Researcher: What is the target, and where does the binder sit?

Modeller: It is a peptidase C39 domain-containing protein from an unclassified Blastomonas, possibly just one domain of it. An antibody Fv sits against a helix, the neighbouring strands and the target's C-terminal end. Every structure and binding outcome here is computed rather than measured.

Researcher: The target sequence is: MHQHRCATATSIATELPPYCQGDLDGLCGPYALINALRITLEPFRIISDDQARDLLRQMVDHAIPPKQMAESLRDGITLPKLRKMAMLLAELATDKVTGVQLIEISAANEAERWETLSLLVEAGSPVLFHDNTIDHYTVAIGLTASRVRLYEGDGQQWLARVGLRLRHAMAFIVEPA

The starting Fv, numbered sequentially along each chain, is: VH: QVQLVQSGAEVKKPGSSVKVSCKASGGTLSRSPLSWVRQAPGQGLEWMGWIKPKSGNTNYAQKFQGRVIITADESSNTAYMELNSLKSEDTAVYYCAKRQGPDTDDILLFLTRPLAIWGQGTMVTVSS VL: DIVLTQTPLSLPVSLGDQASISCRSSQSLVGRNRTLYIHWYLQKPGQSPKLLIYKASRRASGVPDRFSGSGSGTDFTLKISRVEAEDLGVYFCSQGDRNGIYTFGAGTKLELK

Backbone model:
Amino acid sequence: MHQHRCATATSIATELPPYCQGDLDGLCGPYALINALRITLEPFRIISDDQARDLLRQMVDHAIPPKQMAESLRDGITLPKLRKMAMLLAELATDKVTGVQLIEISAANEAERWETLSLLVEAGSPVLFHDNTIDHYTVAIGLTASRVRLYEGDGQQWLARVGLRLRHAMAFIVEPA
Amino acid sequence: QVQLVQSGAEVKKPGSSVKVSCKASGGTLSRSPLSWVRQAPGQGLEWMGWIKPKSGNTNYAQKFQGRVIITADESSNTAYMELNSLKSEDTAVYYCAKRQGPDTDDILLFLTRPLAIWGQGTMVTVSS
Amino acid sequence: DIVLTQTPLSLPVSLGDQASISCRSSQSLVGRNRTLYIHWYLQKPGQSPKLLIYKASRRASGVPDRFSGSGSGTDFTLKISRVEAEDLGVYFCSQGDRNGIYTFGAGTKLELK
Repeated sequence: MHQHRCATATSIATELPPYCQGDLDGLCGPYALINALRITLEPFRIISDDQARDLLRQMVDHAIPPKQMAESLRDGITLPKLRKMAMLLAELATDKVTGVQLIEISAANEAERWETLSLLVEAGSPVLFHDNTIDHYTVAIGLTASRVRLYEGDGQQWLARVGLRLRHAMAFIVEPA
Repeated sequence: QVQLVQSGAEVKKPGSSVKVSCKASGGTLSRSPLSWVRQAPGQGLEWMGWIKPKSGNTNYAQKFQGRVIITADESSNTAYMELNSLKSEDTAVYYCAKRQGPDTDDILLFLTRPLAIWGQGTMVTVSS
Repeated sequence: DIVLTQTPLSLPVSLGDQASISCRSSQSLVGRNRTLYIHWYLQKPGQSPKLLIYKASRRASGVPDRFSGSGSGTDFTLKISRVEAEDLGVYFCSQGDRNGIYTFGAGTKLELK
């Protein structure tokens, strides 16, 4: 008895619960980065909850000056800070066997950005992006012609593609070290 | 615009070794893995192995395991392929080839992994 | 271990003809945690291979629009709408996985009748 897996919409969906449940809205970006990393690495190794908390602490210490801490937790993490966190995560996640690289989906036409997102998701690399409709960072784990599957809440939500922009979207990929 | 320039043709006797060089210009060797591919006269292409120049990590095709050594020297921007215990069947043109690196305007070319950049080839003739 | 089977192995043409070359994979290139992509290379006489098509259908920079690629799963096709003299040579299909292992089809020689 064999079951066929959906290669695009659910192929990278895991049983891992997303971080962000019950969390402050100001940390949606950092939690999206950790969720993207955990999913990307899942075939190779598991990041425990304790490791994830330690990564979050290191990201915050690295990217947020102490005097800006309260403001950032309340109002959210700026893109420059989030980029610094993402670069640090890629370095920390790289080991002797597994190389982790940060990919930013940057300045090309919108169609090419969506094609890149589709390719990354199909390859097991979820895409962190800014949902401009609600000013929120989230993670794409699936794509159809009209919708994006999100790794949020209970991990199975959908968002319409129309009106979304993928400026400054990011993903981690695995390469041999 | 990375370019790969290989060392010149070689004539070798059976049982000996050959070391072919591949120098990158117009960009750095270390941005993506470099592969070696050979082509016997009138035959198809055969992947031999790759090196990641930055780490020195290699991966060899099973057929060549134990006979091939691929190395890289970042300071000279040059990769090398050494093939030992040569046989007449090793007579071929040897190519270095690499994927597009991640610092590219065409990210899909990087992510889909074709061998986008090829050296001119080095003829190695093994005869007694 | 993926085997790529090209047909035909030799394709005689007249200039101006349409040409079609097939590549069949022994396994589907869509898998669990991996999607693998067919690429096409042209090796002109006396030259190294050059990338022609990547990701089944995308033309490499500088490749004329008379070249097109198509297919998915196990069956892939390269087409040339009007063959020109500079198109003569050997065409290879290939795939490379995330571990950097490459396989090539045996090649199709495009040659004048």

How do they meet?

Modeller: Heavy I107, L108, F110 and L111 in CDR-H3 cover a hydrophobic patch around target I103, L119 and I173. CDR-H2 holds target P176 and A177. Heavy R99 and R113 pair with target E175, and light K55 and R58 with target E115.

Researcher: The first trial is heavy P33Y, in CDR-H1. What happens?

Modeller: It is predicted to stabilize the complex and becomes the template, the design that further substitutions build on. Neither proline nor tyrosine touches the target consistently here, and heavy I107 loses contact with target I103, so the contacts don't explain the gain.

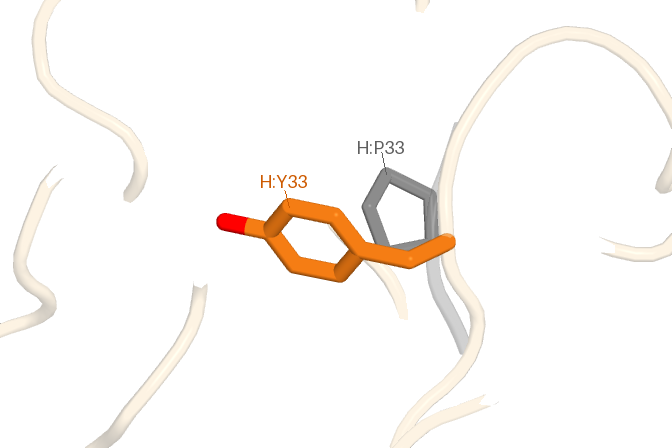
Heavy P33Y, with no target residue near enough to draw; close-ups show the old side chain in gray, the new in orange and target residues in blue. These views use one predicted model apiece and draw its polar contacts as dashes; some don't hold up in repeat predictions, and the text doesn't count them.

Researcher: What about light R32K, in CDR-L1?

Modeller: Predicted stability is about the same, so the template stays. Lysine keeps the charge but gives up arginine's contact with target S11, while heavy Y33 comes to rest against target E175. The S11 contact appears dispensable.

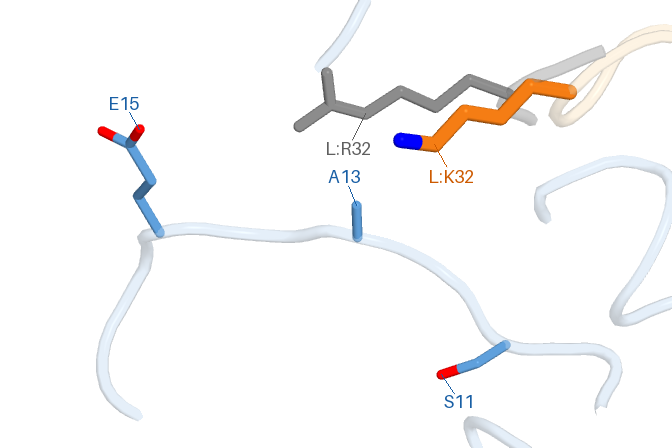
Light R32K with target S11, A13 and E15.

Researcher: And heavy K52A and I107E with light N33S?

Modeller: Together they are predicted to destabilize the complex greatly and are dropped. In the template, heavy K52 hydrogen-bonds to the backbone of target P176, heavy I107 lies against target T116, and light N33 against target G124. The variant cannot be placed reliably. Losing a hydrogen bond or putting a charge beside the hydrophobic patch could be costly, but no substitution is isolated.

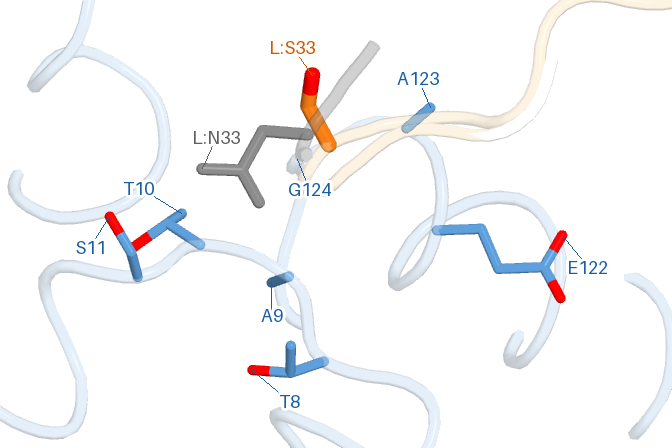
Light N33S, laid onto the template's pose, with target S11, E122, A123 and G124.

Researcher: How do light G31E and R32L fare?

Modeller: They leave predicted stability essentially unchanged, and neither is kept. Glycine's slight contact with target E122 and arginine's contact with target S11 both disappear. The pose shifts, bringing heavy I107 against target I103 and light T35 against target A123, which may compensate.

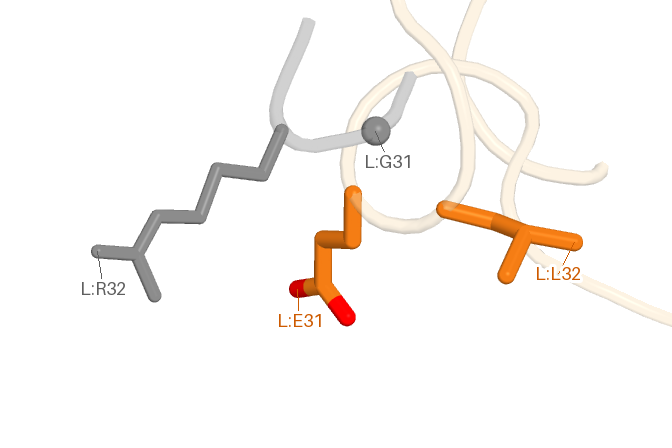
Light G31E and R32L, with the old binder laid onto the new pose and no target residue close enough to draw.

Researcher: What do heavy S55G, R99L and L108D do?

Modeller: This set is predicted to destabilize the complex severely, so the template stands. The original serine hydrogen-bonds to the backbone of target A177, the arginine forms a salt bridge with target E175, and the leucine rests on target E115 and L119. No dependable pose emerges for the variant. Removing a positive charge and adding a negative one plausibly suits this acidic surface poorly, though the blame cannot be divided.

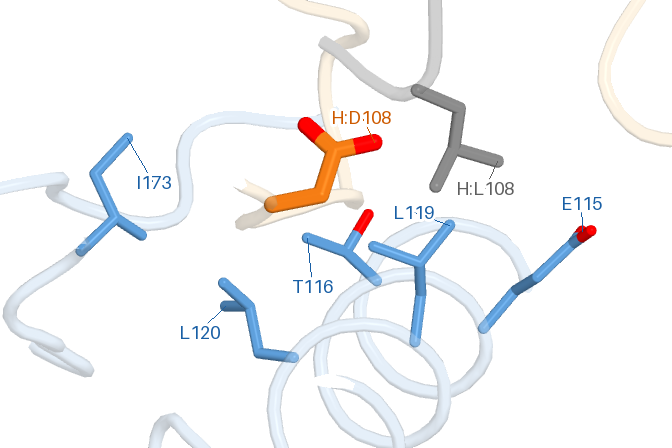
Heavy L108D, laid onto the template's pose, with target E115, T116, L119, L120 and I173.

Researcher: What about light R98L, in CDR-L3?

Modeller: It is predicted to destabilize the complex and is discarded. Arginine lies against target F44, whereas leucine only grazes target P176. Heavy I107 regains target I103, but that is not enough. Arginine's reach and flat, charged tip probably suit the aromatic ring better.

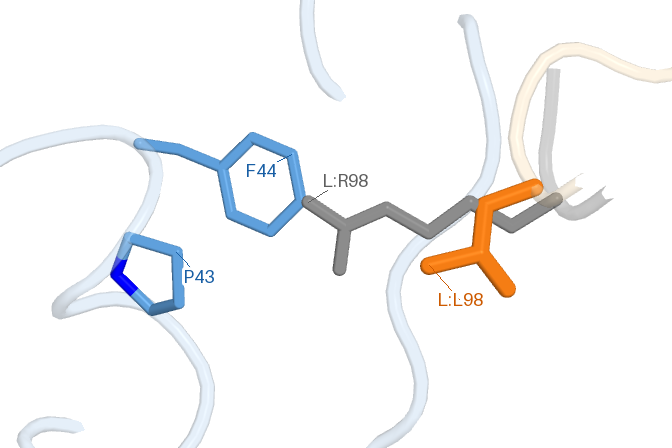
Light R98L with target P43 and F44.

Researcher: And heavy S55P alone?

Modeller: The prediction is that it strongly destabilizes the complex, so serine stays. Serine hydrogen-bonds to the backbone of target A177, while the proline variant's placement is uncertain. Proline cannot donate a hydrogen bond and may distort CDR-H2. The earlier glycine also lacks serine's hydroxyl, though it came with other substitutions.

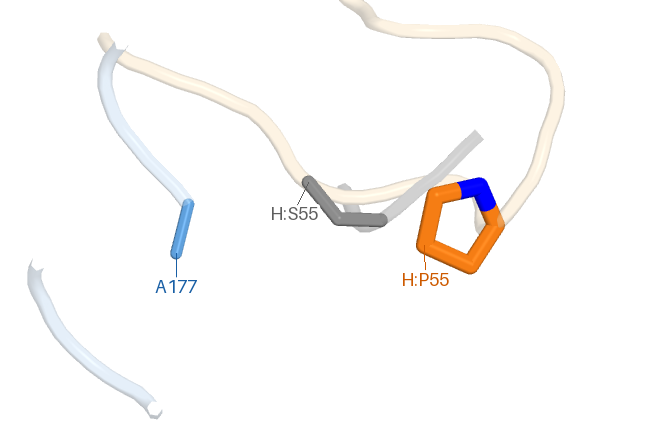
Heavy S55P with target A177.

Researcher: How about heavy I107L with light G31A and N99D?

Modeller: The combination is predicted to stabilize the complex and becomes the template. Heavy L107 keeps isoleucine's contact with target T116 and adds target I103. Light A31 loses glycine's faint contact with target E122, and light D99 brushes target P176 as asparagine does. Leucine's different branching may fit the hydrophobic patch better, but the gain belongs to the set.

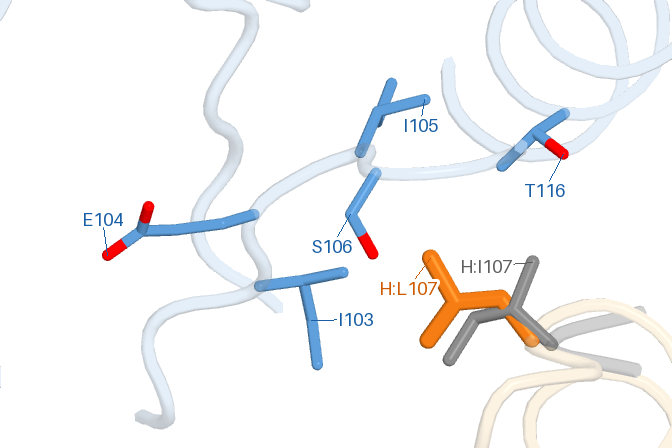
Heavy I107L with target I103, I105 and T116.

Researcher: What comes of heavy D105S and L108R?

Modeller: They are predicted to stabilize the complex, and both carry forward. Leucine lies against target E115, T116 and L119. Arginine keeps E115 and L119, reaches E112 and forms a salt bridge with E115. Serine skims target S106, A107 and E112, where aspartate has no lasting contact.

Heavy T112 also gains target L119, while light K55 loses its bridge to target E115 and heavy L111 leaves target I173. Both substitutions make the loop more positive beside the target's glutamates, which may explain the benefit.

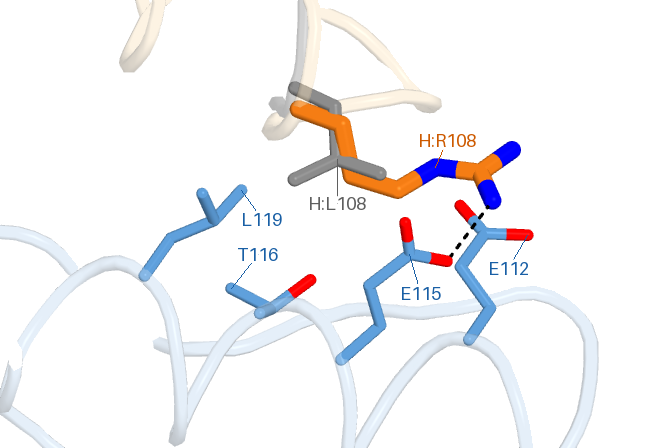
Heavy L108R with target E112, E115, T116 and L119.

Researcher: And heavy L34V with light N33R and G100L?

Modeller: These are predicted to stabilize the complex and form the new template. Light N33 rests against target P43. Arginine keeps that contact, adds target G124, hydrogen-bonds to the backbone of target I39 and forms a salt bridge with target E42. The other positions stay clear of the target before and after. Arginine's length and charge are the likeliest cause, although it is not tested alone.

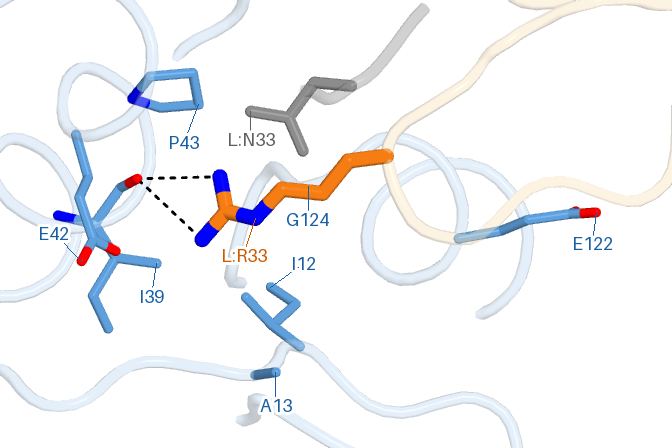
Light N33R with target I39, E42, P43 and G124.

Researcher: What about heavy S105L and L111H with light R32F?

Modeller: They are predicted to destabilize the complex sharply and are set aside. Heavy L105 skims the same target residues as serine, and light F32 loses arginine's glancing contacts with target S11, A13 and E122. Heavy H111 still touches target L119 and L120 and adds a hydrogen bond to the L119 backbone. Heavy R31 gains one to the backbone of target L102. The contacts don't account for so large a loss, though burying polar histidine among leucines may contribute.

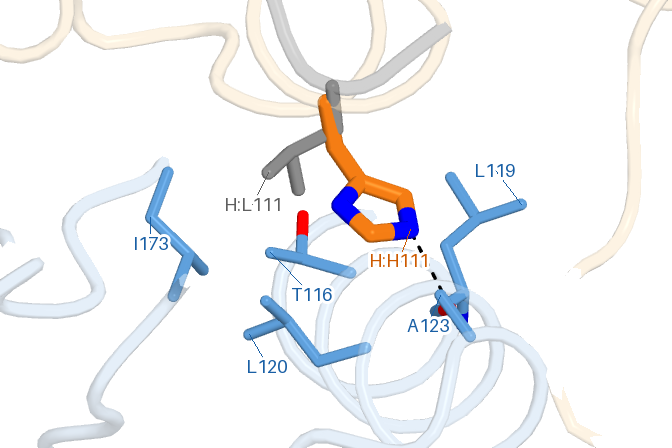
Heavy L111H with target T116, L119, L120, A123 and I173.

Researcher: How do heavy T104S and light A31Y and T35S compare?

Modeller: Predicted stability hardly moves, and the template is retained. Heavy 104 grazes target S106 either way, and light 31 stays off the target. Light S35 loses threonine's slight contact with target A123, and light R33 leaves target G124. The substituted positions seem peripheral.

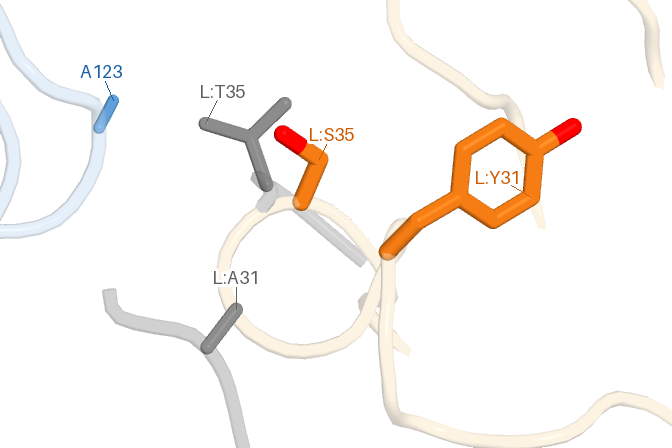
Light T35S and A31Y with target A123.

Researcher: And heavy Y33N with light R32K?

Modeller: The pair is predicted to be neutral and is not adopted. In this template, heavy Y33 lies against target E175 and P176 and hydrogen-bonds to the P176 backbone. Asparagine loses all that, but heavy K52 gains a salt bridge with E175 and contact with P176, and heavy L111 regains target I173, perhaps compensating. Light K32 keeps only a faint touch on target E122.

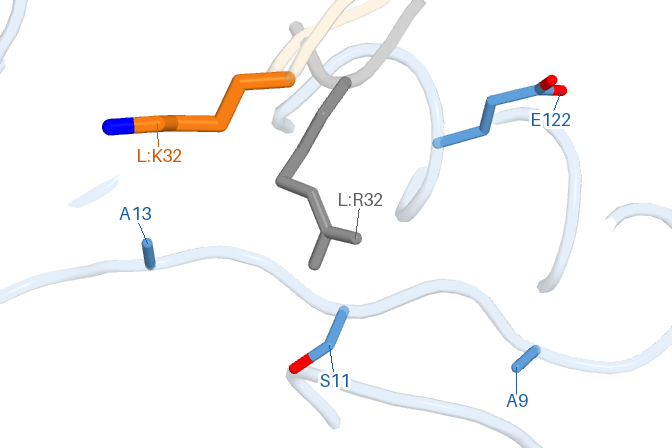
Light R32K with target A9, S11, A13 and E122.

Researcher: What do heavy S105G and R108K give?

Modeller: No real change in stability is predicted, so the template remains. Glycine loses serine's slight contacts. Lysine still lies against target E115 and L119 but lacks arginine's salt bridges to E112 and E115. Heavy L111 and light Y37 also lose target L119. A long, positive side chain may matter more here than particular salt bridges.

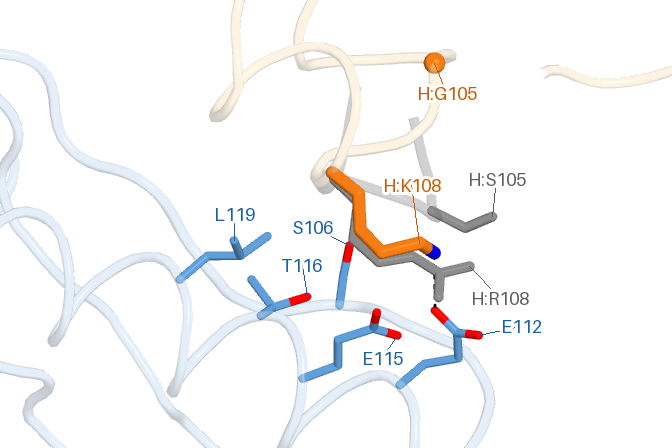
Heavy R108K and S105G with target S106, E112, E115, T116 and L119.

Researcher: Which design is best overall?

Modeller: The one carrying heavy P33Y, L34V, D105S, I107L and L108R with light G31A, N33R, N99D and G100L. It is predicted to form a far more stable complex than the start, with a confidently modelled interface.

Its sequence is: VH: QVQLVQSGAEVKKPGSSVKVSCKASGGTLSRSYVSWVRQAPGQGLEWMGWIKPKSGNTNYAQKFQGRVIITADESSNTAYMELNSLKSEDTAVYYCAKRQGPDTSDLRLFLTRPLAIWGQGTMVTVSS VL: DIVLTQTPLSLPVSLGDQASISCRSSQSLVARRRTLYIHWYLQKPGQSPKLLIYKASRRASGVPDRFSGSGSGTDFTLKISRVEAEDLGVYFCSQGDRDLIYTFGAGTKLELK

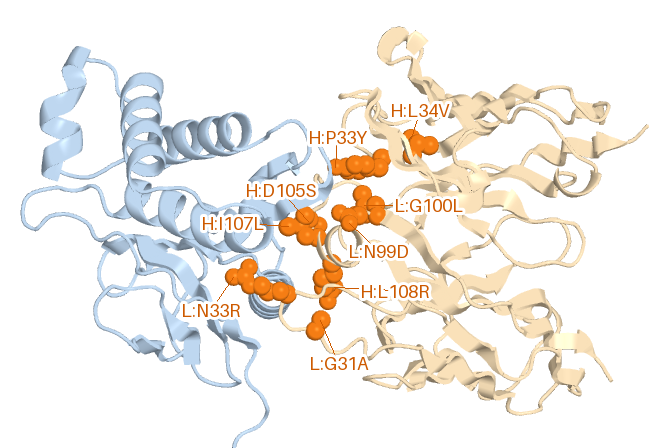
The final complex, with the target pale blue, the binder pale orange and side chains that differ from the start as orange spheres.

Researcher: So what does this target want from a binder?

Modeller: The predictions favor hydrophobic side chains at heavy 107, 110 and 111, over target I103, L119, L120 and I173. Around that patch they favor long, positive ones: heavy R99 at target E175, heavy R108 or K108 and light R58 near target E115, and light R33 at target E42. Light R98 suits target F44. At target P176 and A177, they favor heavy W50 for packing and hydrogen-bond donors at heavy 52, 55 and 57. Light 31 and 32 appear tolerant.

They disfavor proline at heavy 55 and leucine at light 98. Acidic residues at heavy 107 or 108 and histidine at heavy 111 also look best avoided, though that evidence comes only from combined substitutions.